# Mutating a minibinder against a Campylobacter DUF4376 domain protein

The target is a DUF4376 domain protein from Campylobacter.

Target sequence: MFYDINKNELVSLEIYYKDVEFSDENGEKHQGVDTYFLDNCDDETLRSLGFARVVEQEAPANDDIYKEPSILKSYDEAKNIYNISYEIADVSLEDAKEIKLDELSSIKATKLLTLNYGGNEYQIDSDSKINISGKVSQILLATSSGQDTGAINWITKDNKVVSFSKEEFMAFGVAVAAHTEMILFKHDQLRTAVNNATSIDEIKGIEWVD

Starting binder sequence: GSGGLPLYLISQGALVIIDPNNPGYMRIYDVTEEEFNRYMDMAQEEFKDNPILLRYIRIMREQWAEKFARER

Structure prediction before any mutation:
Amino acid sequence: MFYDINKNELVSLEIYYKDVEFSDENGEKHQGVDTYFLDNCDDETLRSLGFARVVEQEAPANDDIYKEPSILKSYDEAKNIYNISYEIADVSLEDAKEIKLDELSSIKATKLLTLNYGGNEYQIDSDSKINISGKVSQILLATSSGQDTGAINWITKDNKVVSFSKEEFMAFGVAVAAHTEMILFKHDQLRTAVNNATSIDEIKGIEWVD
Amino acid sequence: GSGGLPLYLISQGALVIIDPNNPGYMRIYDVTEEEFNRYMDMAQEEFKDNPILLRYIRIMREQWAEKFARER
């Protein structure tokens, strides 16, 4: 691959042909073809044909999610070399916001799945929330009709059985709703801060602190 | 030093110029297909110990075979 100086573009060319007229020792004119195998031409021969050799540097390593490689291309006219190099630059502000919003959304999703309550950890995923709400409704309906549900047995995340009184289970249901609400509003507050941020450093500083 | 254009390794009046000290460059006079093949055979034998020139001779045969096919 070579740089075409006049077109300012890269070309996949191995051989360059040039029709020529030349004179022999006796002054007699001849027609012919000059053939240039560009890989074996020096840089000044390449310049005379309108080409430059491409030199590509190795891309630097990058482990920062808020940075990305940027390609740098330049023609060094003095040396007749077309350089391709790389530098690590910050992502756009828009991309930085997307990175942080995805992080916060993942943290929210994780925090919405469990609740520590009364020394036990409980699953409170969507299905568990439906089941908890269903049990609360059963307790309310039984109480309104003068019936007693008795103790409510519930299974912890680590598969232990906990026995609740109806009053205790109602308090548990309130705690689940309060936890869910707190997580939803915390996420919204942080999401708003990210959307209003005006620099990557500001975005990096937005963290989920309990 | 040998002037850069003549076939240093091929007899006077040759229609192909190959310089082993400048393998990125060849000159080919207007030749018939028979003349081209004869000169490429001569160059291939002359430069049998030069893998760069042998590669370029092979490439020239392929490229000029297409050219001659179009002219036929």

None of these binders has been made or tested, and every structure and binding effect described here is a prediction.

## Isoleucine 59 to tyrosine

Q: Would mutating the binder's isoleucine 59 to tyrosine hurt how it sticks to the target?

A: Yes, it is predicted to hurt. Position 59 lies in the binder's third helix, where the mutation replaces a branched aliphatic side chain with a larger aromatic one. Neither the starting design nor the mutant settles into a reliable placement on the target, so contacts cannot explain the decline. The starting design remains the parent sequence, the best so far and the basis for the next mutant.

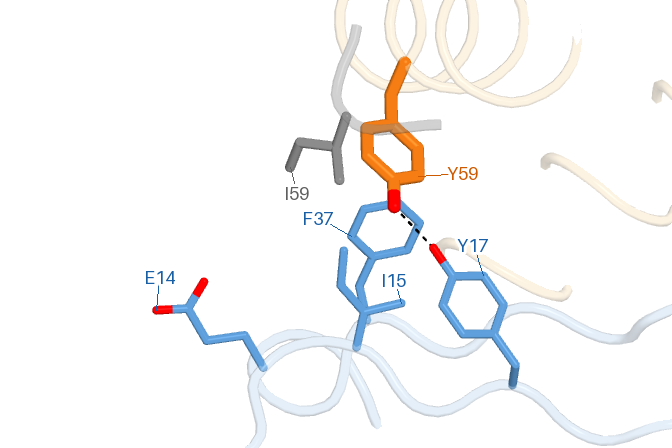
Isoleucine 59 to tyrosine, with the old side chain in gray, the new one in orange, and target Glu14, Ile15, Tyr17 and Phe37 in blue. In every panel, a dashed line is a polar contact in that particular model; only those that persist from model to model count as bonds in the text.

## Tyrosine 25 to phenylalanine

Q: Where does the tyrosine 25 to phenylalanine mutant stand relative to the parent sequence?

A: Behind it in predicted binding. This residue in the binder's first strand keeps its ring but loses the hydroxyl that can form hydrogen bonds. With the docking uncertain for both versions, the loss cannot be traced to any particular bond. Tyr25 stays.

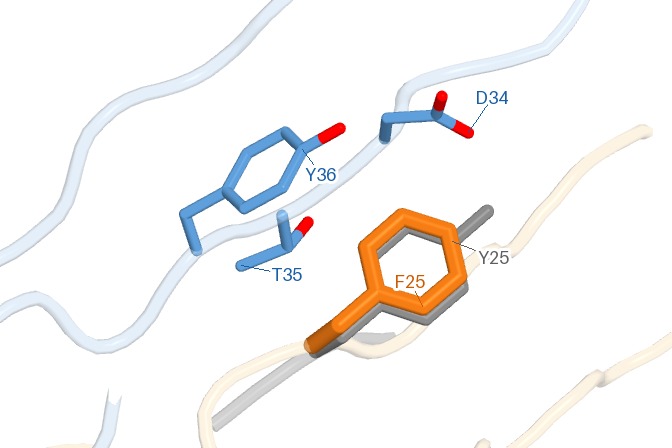
Tyrosine 25 to phenylalanine, shown with target Asp34, Thr35 and Tyr36.

## Isoleucine 17 to lysine

Q: Does changing isoleucine 17 to lysine improve recognition of the target?

A: No, predicted recognition worsens. A hydrophobic residue in a binder loop becomes long, flexible and positively charged. Again there is no trustworthy complex before or after, which leaves the cause open. The binder keeps Ile17.

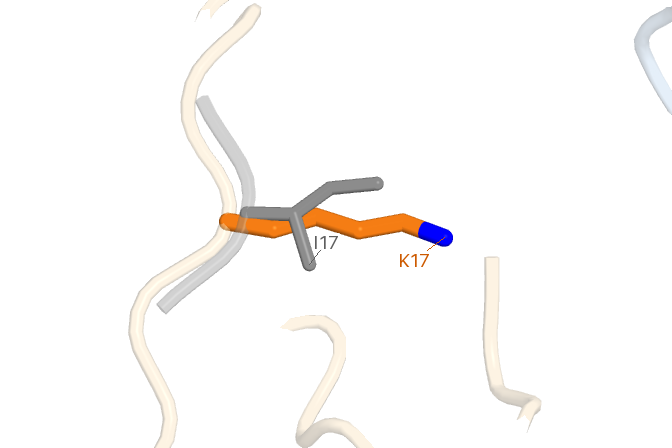
Isoleucine 17 to lysine, with no target residue near enough to be drawn.

## Tyrosine 56 to arginine

Q: Is tyrosine 56 to arginine a gain, a loss or neutral for binding?

A: A predicted loss. The mutation trades an aromatic ring in the third helix for a positive charge. The binder's position on the target remains unresolved, so there are no dependable contacts to compare. The parent sequence is unchanged.

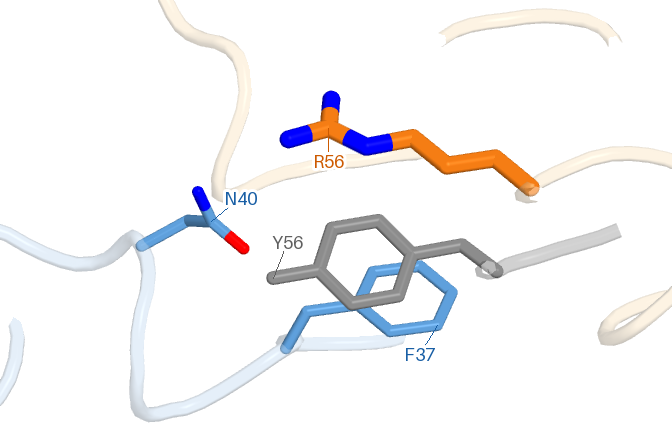
Tyrosine 56 to arginine, shown with target Phe37 and Asn40.

## Glutamine 63 to tyrosine

Q: Suppose glutamine 63 is mutated to tyrosine. Is binding predicted to drop?

A: No, it is predicted to rise sharply. With Gln63 in the third helix, the binder has no well-defined way of sitting on the target. With Tyr63 it does, and the new ring rests against target Tyr17 and Val33.

A broad, rigid ring can cover aromatic and aliphatic neighbors better than a flexible, polar glutamine, so it plausibly gives the helix an anchor. This mutant becomes the parent sequence.

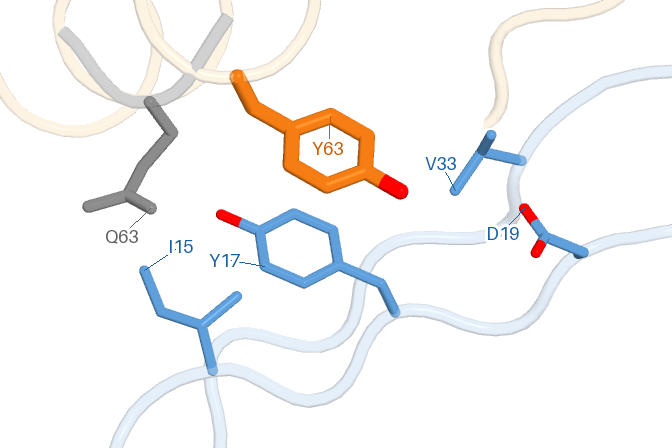
Glutamine 63 to tyrosine, shown with target Ile15, Tyr17, Asp19 and Val33.

## Arginine 27 to valine

Q: Would arginine 27 to valine weaken the binder's hold on the target?

A: Yes, it is predicted to weaken it severely. In the parent sequence, Arg27 reaches from the first strand to form a salt bridge with target Asp34. Valine generally suits strands, but it is short and uncharged and cannot pair with a carboxylate. The mutant no longer docks convincingly, which suggests that the salt bridge helps hold the binder in place. Arg27 is retained.

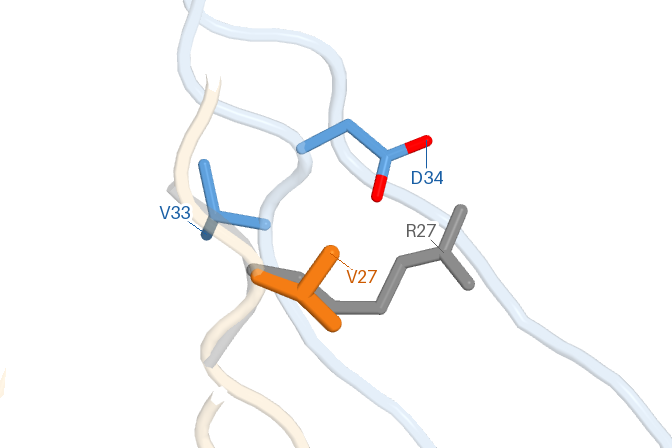
Arginine 27 to valine, shown with target Val33 and Asp34.

## Isoleucine 59 to tyrosine, alongside Tyr63

Q: With Tyr63 now in the binder, where does the isoleucine 59 to tyrosine mutant stand relative to the parent sequence?

A: Ahead of it in predicted binding. Ile59 lies against target Ile15 and Phe37. Tyr59 keeps the Ile15 contact and gives up Phe37, while packing against target Glu14 and hydrogen-bonding to it. It also makes a backbone hydrogen bond to target Tyr17. Tyrosine seems suited to a spot where a hydrophobic side chain adjoins an acidic one.

Contacts shift elsewhere too. Binder Ser2 now touches target Phe37 and hydrogen-bonds to Asn40, and binder Ile17 meets target Phe22. Binder Pro23 leaves target Asn40, and binder Tyr29 leaves target Val20 and Gly32. The gain may therefore be partly due to this rearrangement.

The same mutation is unfavorable in the starting design, so its benefit apparently depends on Tyr63 first establishing the docking. The parent sequence now carries both Tyr59 and Tyr63.

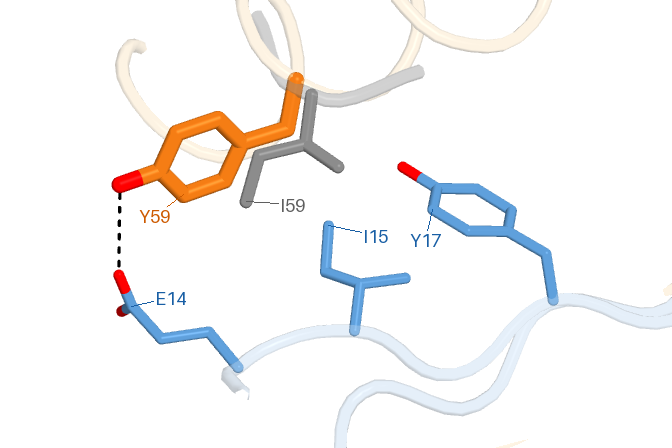
Isoleucine 59 to tyrosine, with the old binder laid onto the new pose, shown with target Glu14, Ile15 and Tyr17.

## Arginine 27 to phenylalanine

Q: Does arginine 27 to phenylalanine give better recognition of the target?

A: No, predicted recognition becomes much worse. In the current parent sequence, Arg27 lies against target Val20 and Phe22 as well as pairing with Asp34. Phenylalanine could in principle serve those hydrophobic neighbors, but it offers the aspartate nothing, and the mutant loses its defined placement.

Since both a small and a large hydrophobic residue fare badly here, the likely requirement is a positive charge on a long side chain. Arg27 stays.

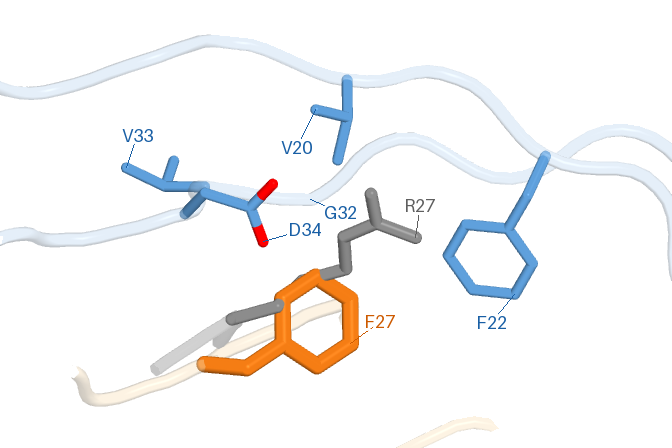
Arginine 27 to phenylalanine, shown with target Val20, Phe22, Gly32, Val33 and Asp34.

## Glutamate 71 to glutamine

Q: Should glutamate 71 to glutamine be labelled a gain, a loss or neutral?

A: Neutral, according to the prediction. Position 71 is at the end of the third helix, and neither side chain makes lasting contact with the target. Removing a negative charge might seem helpful against an acidic surface, but this one probably lies too far out to matter. The mutation is not carried forward.

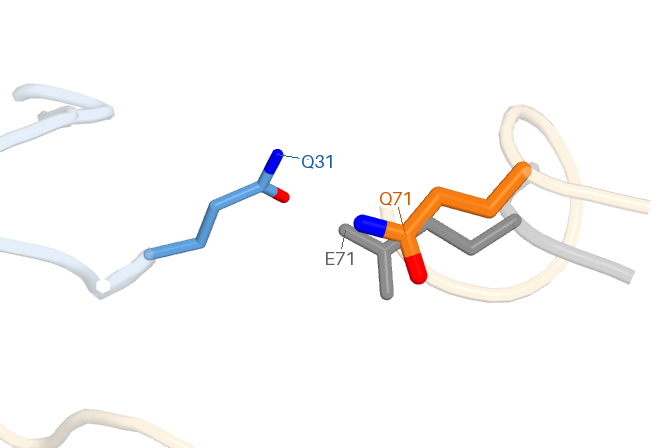
Glutamate 71 to glutamine, shown with target Gln31.

## Methionine 26 to glutamate

Q: If methionine 26 becomes glutamate, is binding predicted to drop?

A: Yes, it is predicted to drop steeply. Met26, in the first strand, pairs backbone to backbone with target Thr35, and its side chain nestles against Thr35 and Phe37. With glutamate there, no reliable complex emerges.

Glutamate has the same backbone groups, so the side chain is the likely problem. Burying a carboxylate against a phenyl ring means stripping away its water with little in return. The parent sequence keeps Met26.

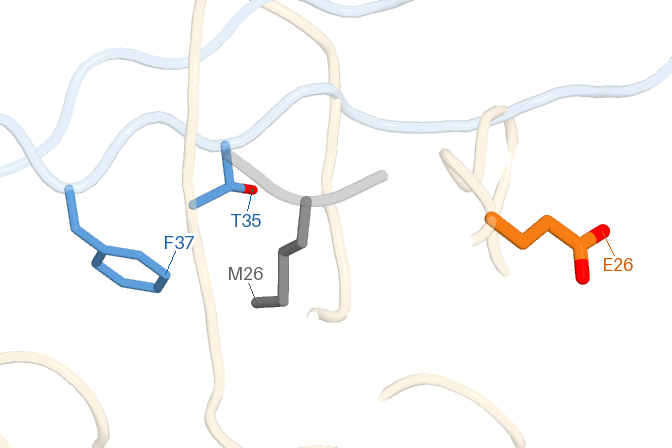
Methionine 26 to glutamate, with the mutant laid onto the earlier design's pose, shown with target Thr35 and Phe37.

## Asparagine 22 to aspartate

Q: Would asparagine 22 to aspartate hurt the binder's grip on the target?

A: No, it is predicted to have no real effect. Asn22, in a binder loop, hydrogen-bonds to target Thr45, whereas Asp22 only grazes target Tyr36 and Thr45. That bond apparently contributes little, perhaps because water can readily replace it. With nothing gained, Asn22 stays.

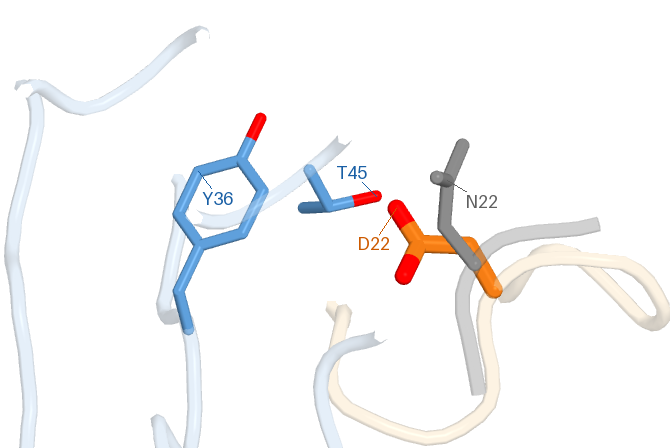
Asparagine 22 to aspartate, shown with target Tyr36 and Thr45.

## Tyrosine 63 to phenylalanine

Q: How does the tyrosine 63 to phenylalanine mutant compare with the parent sequence?

A: It falls far behind in predicted binding. In the current parent sequence, Tyr63 packs against target Tyr17 and Val33 and also hydrogen-bonds to Asp19. Phe63 preserves the packing but loses that bond. Farther away, binder Ser2 loses its contacts with target Phe37 and Asn40, and binder Ile17 parts from target Phe22.

The side chains differ only by a hydroxyl, so the ring alone is evidently not enough. The bond to Asp19 may help set the angle of the whole binder. Tyr63 is retained.

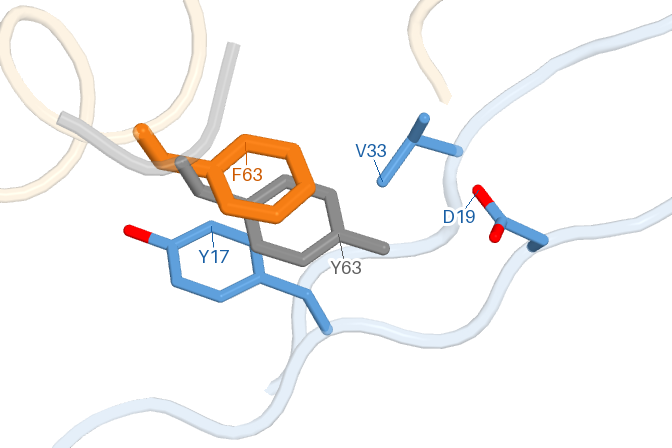
Tyrosine 63 to phenylalanine, shown with target Tyr17, Asp19 and Val33.

## Leucine 5 to valine

Q: Does leucine 5 to valine improve recognition of the target?

A: No, predicted recognition is about the same. Leu5, in the first helix, only brushes target Phe37, and the shorter valine has no persistent contact. A backbone hydrogen bond between binder Gly24 and target Asn40 also disappears. Neither interaction seems to bear much load, and the parent sequence keeps Leu5.

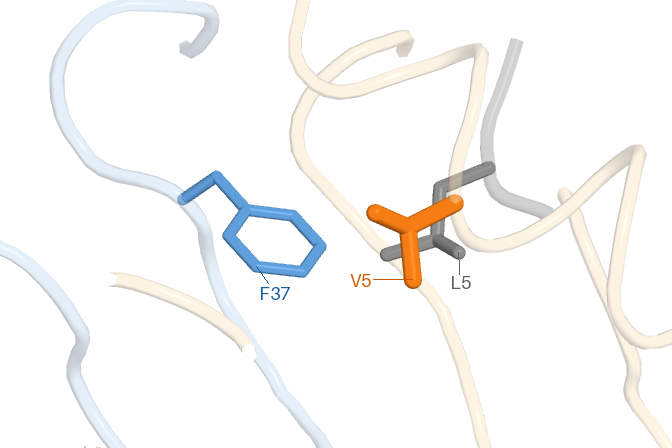
Leucine 5 to valine, shown with target Phe37.

## Tyrosine 63 to histidine

Q: Does tyrosine 63 to histidine count as a gain, a loss or neutral?

A: A large predicted loss. Tyr63 covers target Tyr17 and Val33 while bonding to Asp19, but with His63 the binder has no dependable placement. Histidine is aromatic and can donate a hydrogen bond, yet it is shorter and more polar, and probably cannot do both jobs at once. Together with the glutamine and phenylalanine results, this points to a need for both tyrosine's ring and its far-reaching hydroxyl. Tyr63 stays.

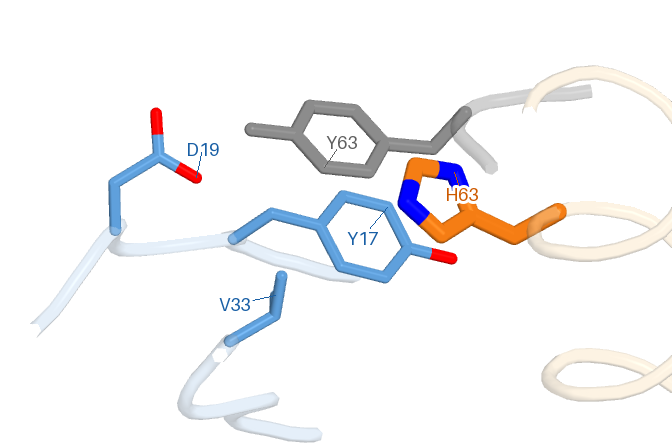
Tyrosine 63 to histidine, shown with target Tyr17, Asp19 and Val33.

## Arginine 70 to phenylalanine

Q: Assume arginine 70 is replaced by phenylalanine. Is binding predicted to fall?

A: Yes, it is predicted to fall a long way. Arg70, late in the third helix, forms a salt bridge with target Asp19, the residue that Tyr63 also engages. Phenylalanine cannot balance that charge, and the mutant's docking becomes uncertain. Although Arg70 sits right beside the tolerant position 71, its direct link to the target appears important, and it is kept.

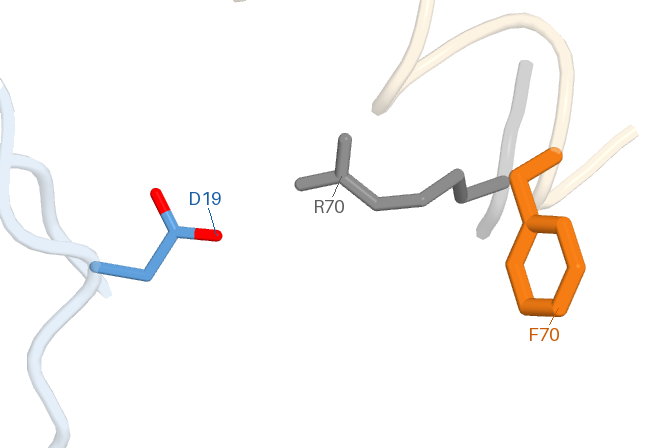
Arginine 70 to phenylalanine, with the mutant laid onto the earlier design's pose, shown with target Asp19.

## The final design and what the target wants

The best design overall combines glutamine 63 to tyrosine with isoleucine 59 to tyrosine. It has a confidently modelled interface and is predicted to bind far better than the starting design.

Final binder sequence: GSGGLPLYLISQGALVIIDPNNPGYMRIYDVTEEEFNRYMDMAQEEFKDNPILLRYIRYMREYWAEKFARER

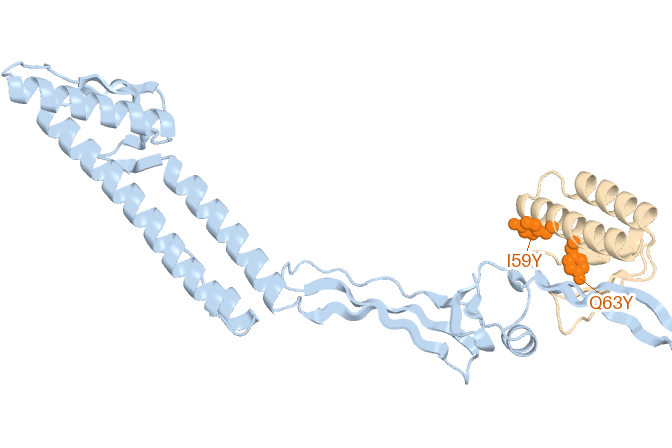
The whole final complex, with the target in pale blue, the binder in pale orange, and the side chains that differ from the start as orange spheres.

The predictions favor a binder that meets this target with a strand and a helix. The strand and its flanking loops, from Gly24 to Asp30, form backbone hydrogen bonds with target Gln31, Val33, Thr35, Phe37 and Asn40. Along this stretch, position 26 favors a nonpolar side chain such as methionine against target Thr35 and Phe37. Position 27 favors arginine, which lies across target Val20 and Phe22 and pairs with Asp34.

On the helix, the predictions favor tyrosines where hydrophobic surface borders an acidic residue. Tyr63 covers target Tyr17 and Val33 while bonding to Asp19, and once it is present, Tyr59 does the same for Ile15 and Glu14. Position 70 favors arginine as a partner for Asp19.

Other binder residues fill out the modelled interface, though their roles are not tested in the docked design. Tyr25 bonds to target Asp34, Arg55 pairs with Glu14, Tyr56 and Met60 cover Phe37, and Trp64 and Lys67 lie against Val33.

The changes to avoid are hydrophobic replacements for Arg27 or Arg70, a negative charge at position 26, and any residue at position 63 that lacks tyrosine's reach or hydroxyl. Conservative mutations at positions 5, 22 and 71 are predicted to make little difference.